Scientist: Which surface of the target does this nanobody cover?

Colleague: A mostly helical face, together with the very start of the chain. The target is a Sporulation initiation factor Spo0A C-terminal domain-containing protein from Eubacteriales. All structures and binding outcomes here are computed, not measured.

Scientist: The target sequence is: MAKEETKLVLFLKSIGISGRYKGFYYLKEAVFLVLQDEHCLCKVQENIYRPIAERNHVSLSSVARAIRTVCLTASTNETQLRKFFPNYSFHGTLYPKELIELAADYVRYH

The starting nanobody is: QLQLQESGPGLVKPSETLSLTCTVSGGSIKEKFYYWGWIRQPPGKGLEWIGHIASSGLADYNPSLENRVTISVDTSKNQFSLKLSSVTAADTAVYYCARLEFGSDYFDHRGQGTLVTVSS

Numbering runs sequentially along each chain, without an antibody scheme. Each mutant is made from the best design so far, the template, and compared with it. What does F33W/F102Y do?

Colleague: Binder F33, in CDR1, rests against target E29, L33, P51, I52 and R55. Binder F102, in CDR3, touches target E5, K28, E29 and F32, and its backbone hydrogen-bonds to R55. The pair is predicted to be advantageous and becomes the template. The tryptophan adds target F32, while the tyrosine gives up E5 and K28. The broader ring at 33 may help, but this mutant cannot separate the changes.

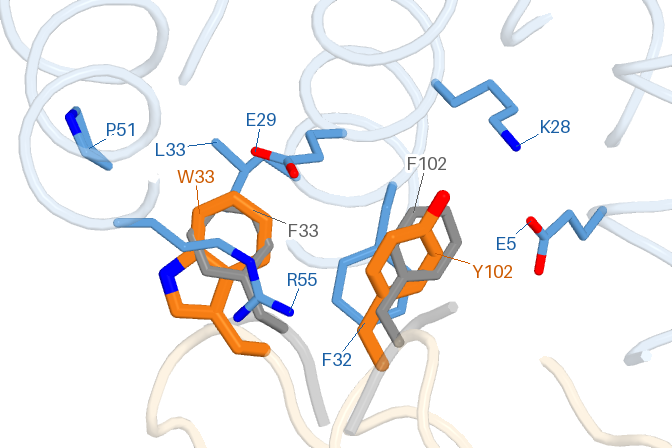
F33W/F102Y near target E29, F32, L33 and R55, with old side chains gray, new ones orange and target residues blue. Throughout, dashed lines are the polar contacts of just the one model drawn; some don't hold up in repeat predictions, and the text doesn't count them.

Scientist: What about Y102W?

Colleague: Binder Y102 lies on target E29 and F32, with the backbone bond to R55. Predicted binding is weaker, so the tyrosine stays. Tryptophan keeps those contacts and reaches target K28, but binder S55 loses its hydrogen bond to target Q36. The larger ring may nudge CDR2 out of position.

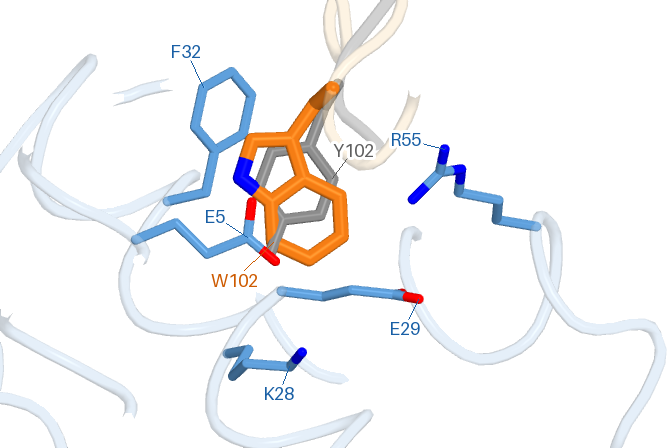
Y102W beside target K28, E29, F32 and R55.

Scientist: And S56I, in CDR2?

Colleague: Binder S56 touches target Q36 and hydrogen-bonds to the backbone of target L35. The change is computed to be unfavorable and is dropped. Isoleucine still meets Q36, but has no hydroxyl to make that bond, which probably accounts for the cost.

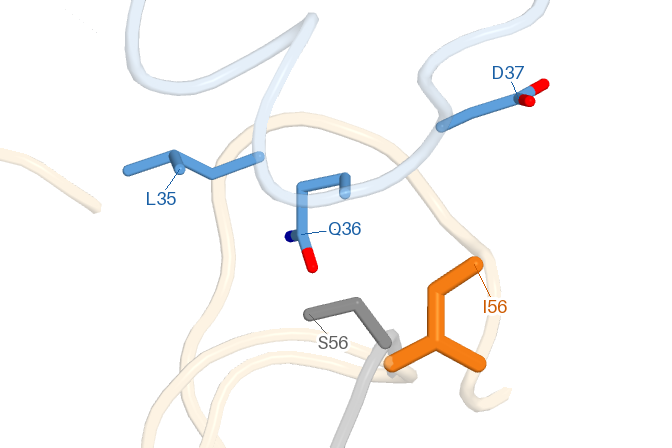
S56I beside target L35, Q36 and D37.

Scientist: How does W33D fare?

Colleague: Binder W33 spans target E29, F32, L33, P51, I52 and R55. Aspartate is predicted to be severely damaging, and the template stands. No reliable bound arrangement emerges. Presumably a short, charged side chain leaves the hydrophobic patch uncovered and is repelled by target E29.

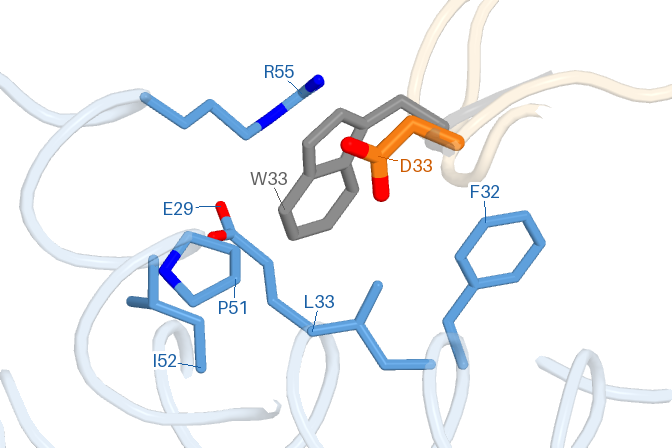
W33D laid onto the template's pose, among target E29, F32, L33, P51, I52 and R55.

Scientist: What happens with A54L?

Colleague: Binder A54, in CDR2, only grazes target Q36 in the template. Leucine is expected to enhance affinity greatly and is carried forward. It nestles against target F32, L35 and Q36, although binder L58 loses contact with target E4. The longer nonpolar side chain likely fills space that a methyl group leaves empty, shielding hydrophobic surface from water.

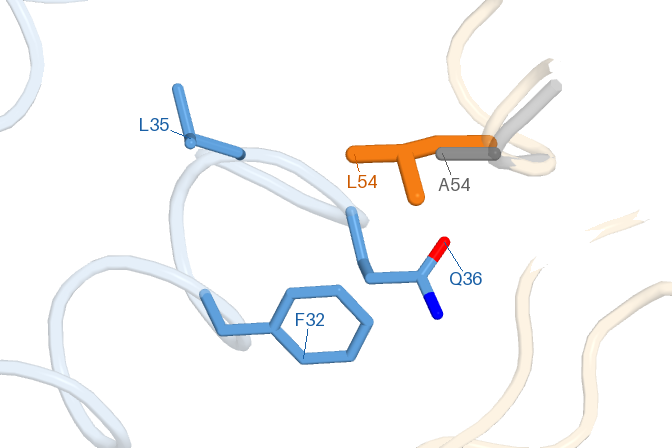
A54L beside target F32, L35 and Q36.

Scientist: Back in CDR1, what about K32S?

Colleague: Binder K32 leans on target L33 and P51, and its backbone hydrogen-bonds to target Q36. Serine is predicted to be strongly deleterious, so lysine remains. The mutant cannot be placed on the target with confidence. Lysine's long hydrocarbon stem may act as a nonpolar contact here, one that serine is too short and polar to supply.

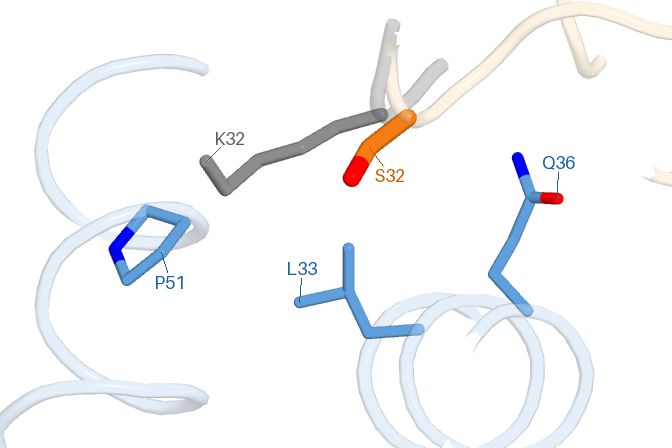
K32S overlaid on the template's pose, near target L33, Q36 and P51.

Scientist: And K32I/L54M together?

Colleague: Binder K32 has those same contacts, and binder L54 sits against target F32, L35 and Q36. The pair is predicted to be neutral, leaving the template as it is. Isoleucine holds only target L33, while methionine keeps all of leucine's partners. This suggests that nonpolar bulk matters more than charge at 32, although one change could be offsetting the other.

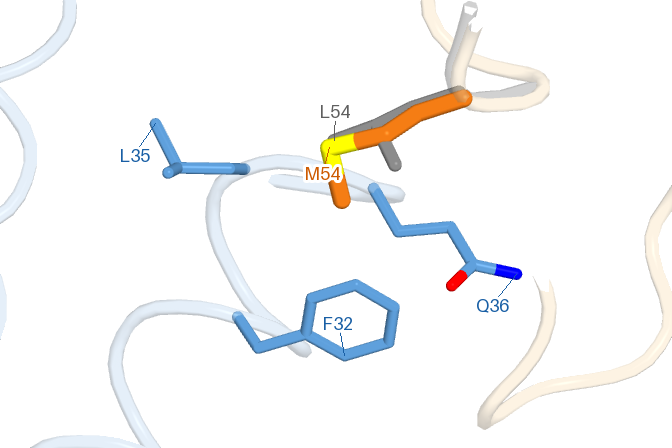
The L54M change beside target F32, L35 and Q36.

Scientist: What does Y102R do?

Colleague: It replaces the binder ring lying across target E29 and F32. Predicted binding is far weaker, and the change is discarded. There is no trustworthy model of its contacts. Arginine might look like a partner for target E29, but the site seems to need a ring against target F32, and nearby target K28 and R55 may repel a positive charge.

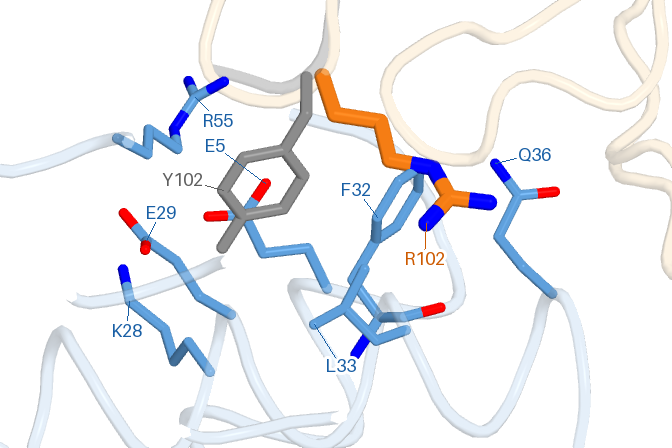
Y102R placed on the template's pose, near target K28, E29, F32 and R55.

Scientist: How about W33Y?

Colleague: Binder W33 still covers target E29, F32, L33, P51, I52 and R55. Tyrosine is predicted to be tolerated, with no clear gain, so the template keeps tryptophan. The new ring touches target E29, L33 and R55, and the residue hydrogen-bonds to E29 and, through its backbone, to Q36. Those bonds may make up for the reduced coverage and for binder S55 losing its bonds to target Q36.

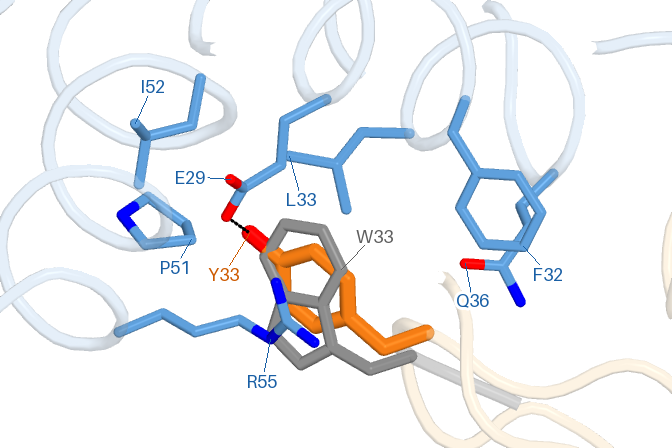
W33Y among target E29, F32, L33, Q36, P51, I52 and R55.

Scientist: And Y35F?

Colleague: Binder Y35, in CDR1, contacts target F32. Removing its hydroxyl is predicted to be neutral, and the change is not kept. Phenylalanine makes the same contact, though binder Y34, L54 and S55 lose interactions with target Q36. In this template, the ring appears to be the useful part.

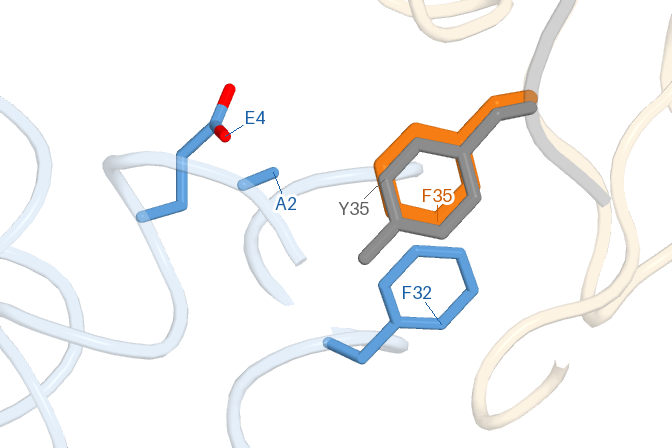
Y35F near target A2, E4 and F32.

Scientist: What about E101D, in CDR3?

Colleague: Binder E101 forms a salt bridge with target R55. Predicted binding is about the same, and glutamate stays. Aspartate preserves the bridge, probably because the flexible arginine can reach an acid of either length.

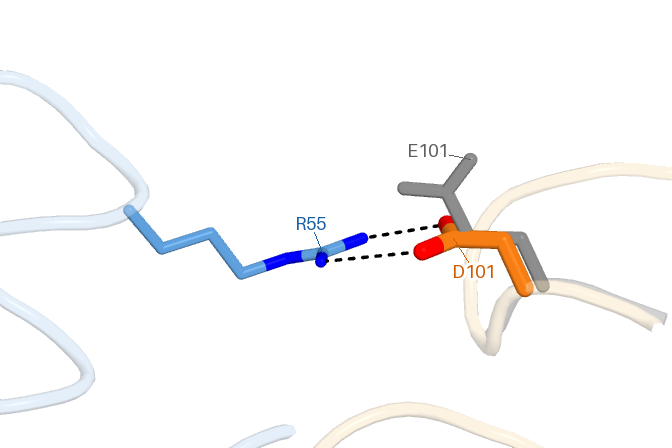
E101D beside target R55.

Scientist: What comes of Y102F?

Colleague: Binder Y102 rests on target E29 and F32, and this restores the starting residue. The change is predicted to be beneficial and enters the template. Phenylalanine regains target E5 and K28 and keeps the backbone bond to R55. Binder Y35 now touches target A2 and hydrogen-bonds to E5, while target K3 loses a hydrogen bond from binder D60 and a salt bridge with binder E66. Without the hydroxyl at 102, target E5 may settle closer. This also hints that F33W drove the earlier paired gain, though the background differs.

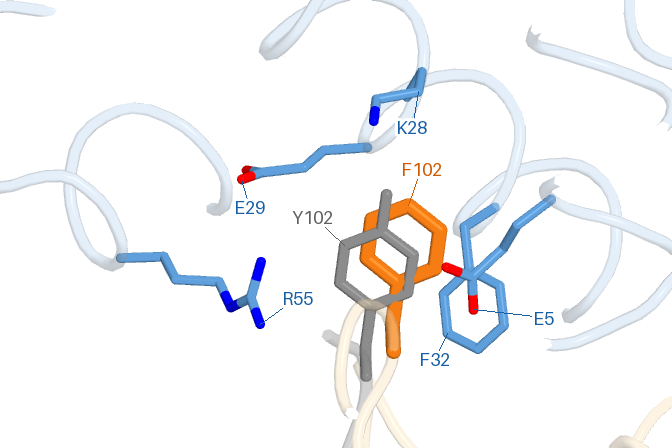
Y102F among target E5, K28, E29, F32 and R55.

Scientist: And D60T/F102D?

Colleague: Binder D60, in CDR2, makes a salt bridge with target K3 but lies near the like-charged E4. Binder F102 covers target E5, K28, E29 and F32. The pair is computed to be highly unfavorable and is rejected. The nanobody docks differently, with its T60 hydrogen-bonded to target K97 and its D102 meeting target Y49, R68 and P96. An acid at 102 would plausibly be repelled by target E5 and E29 at the original site, but losing the bridge to K3 may also contribute.

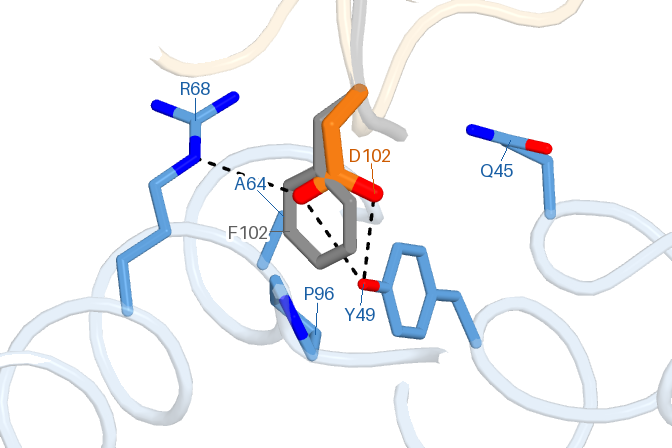
F102D near target Y49, R68 and P96, with the old binder laid onto the new pose.

Scientist: What does W33G/Y35W do?

Colleague: Here binder W33 touches target E29, F32, L33, P51 and R55, while binder Y35 meets target A2 and F32 and hydrogen-bonds to E5. The mutant is expected to reduce affinity sharply, so neither change is kept. Glycine offers just a backbone bond to target Q36, and the new tryptophan touches only target F32. The binder shifts, its K32 leaving target L33 and P51 for D37 and C40. Losing the ring at 33 is a plausible cause, but extra bulk at 35 could share the blame.

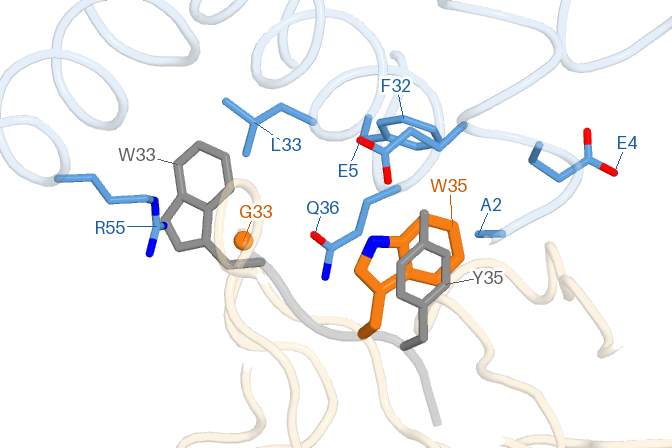
W33G/Y35W near target A2, E5, F32, L33, Q36 and R55.

Scientist: How about W33F/S56G?

Colleague: Binder W33 covers that same patch, and binder S56 touches target Q36 while bonding to the backbone of target L35. The pair is computed to be favorable and becomes the template. Phenylalanine contacts target E29, L33, P51, I52 and R55, with a backbone bond to Q36. Glycine hydrogen-bonds to target Q36, backbone to backbone, while binder S55 loses a bond to that residue. Glycine's flexibility may let CDR2 fit more closely, but neither change can be credited alone.

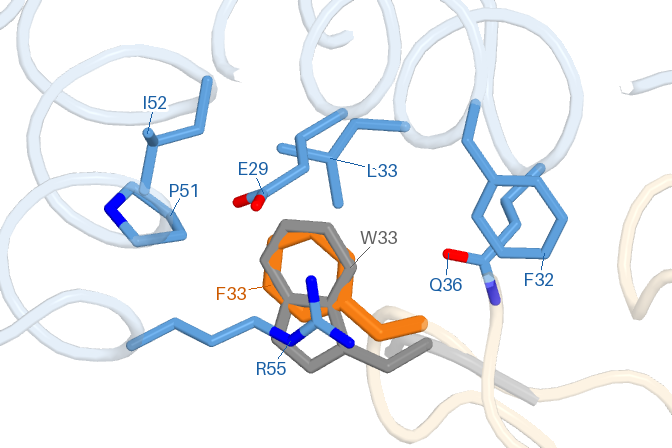
The W33F change among target E29, L33, Q36, P51, I52 and R55.

Scientist: And F102H?

Colleague: Binder F102 sits among target E5, K28, E29 and F32. Histidine is predicted to be very damaging, so phenylalanine stays. The smaller ring keeps target E29 and F32, and the backbone bond to R55 survives, but contact with E5 and K28 goes. Binder Y35 and G103 also lose hydrogen bonds to target E5. A more polar ring seems to fill this site poorly, loosening the bonds around it.

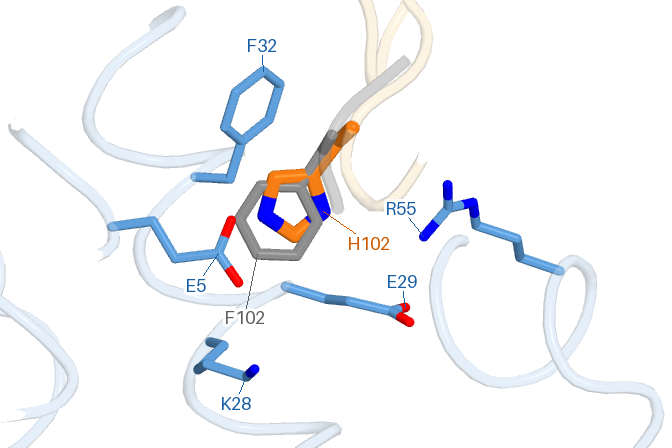
F102H among target E5, K28, E29, F32 and R55.

Scientist: Which design is best overall?

Colleague: The one produced by W33F/S56G: QLQLQESGPGLVKPSETLSLTCTVSGGSIKEKFYYWGWIRQPPGKGLEWIGHILSGGLADYNPSLENRVTISVDTSKNQFSLKLSSVTAADTAVYYCARLEFGSDYFDHRGQGTLVTVSS

Positions 33 and 102 are both phenylalanine again, so it differs from the start only by A54L/S56G. Its predicted binding is far stronger than the starting design's, and its interface is modelled with confidence.

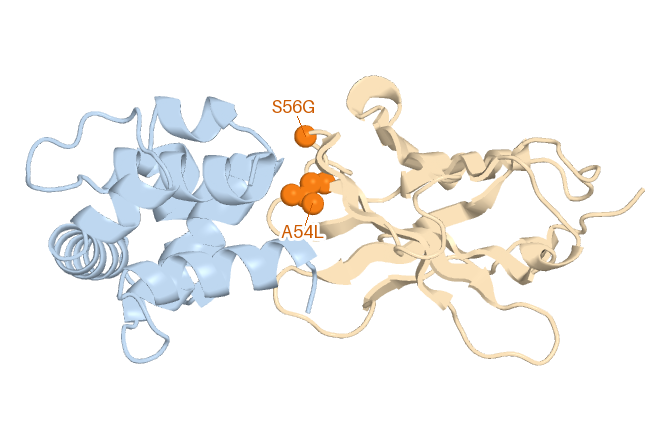
The final complex, with the target pale blue, the binder pale orange and the A54L/S56G changes marked by orange spheres.

Scientist: So what does this target want from a binder?

Colleague: The predictions favor nonpolar cover over target F32, L33, L35 and P51 and their neighbors. On the binder, that means an aromatic ring at 33 and at 35, phenylalanine specifically at 102, leucine or perhaps methionine at 54, and a side chain with a substantial hydrocarbon portion at 32. Around that core, the favored design has an acid at 101 for target R55, D60 facing target K3, hydrogen bonds to target E5 and Q36, and a small residue at 56.

The predictions argue against small or acidic residues at binder position 33, serine at 32 and isoleucine at 56. At 102 they disfavor charge and histidine most, and even tyrosine and tryptophan fall short of phenylalanine.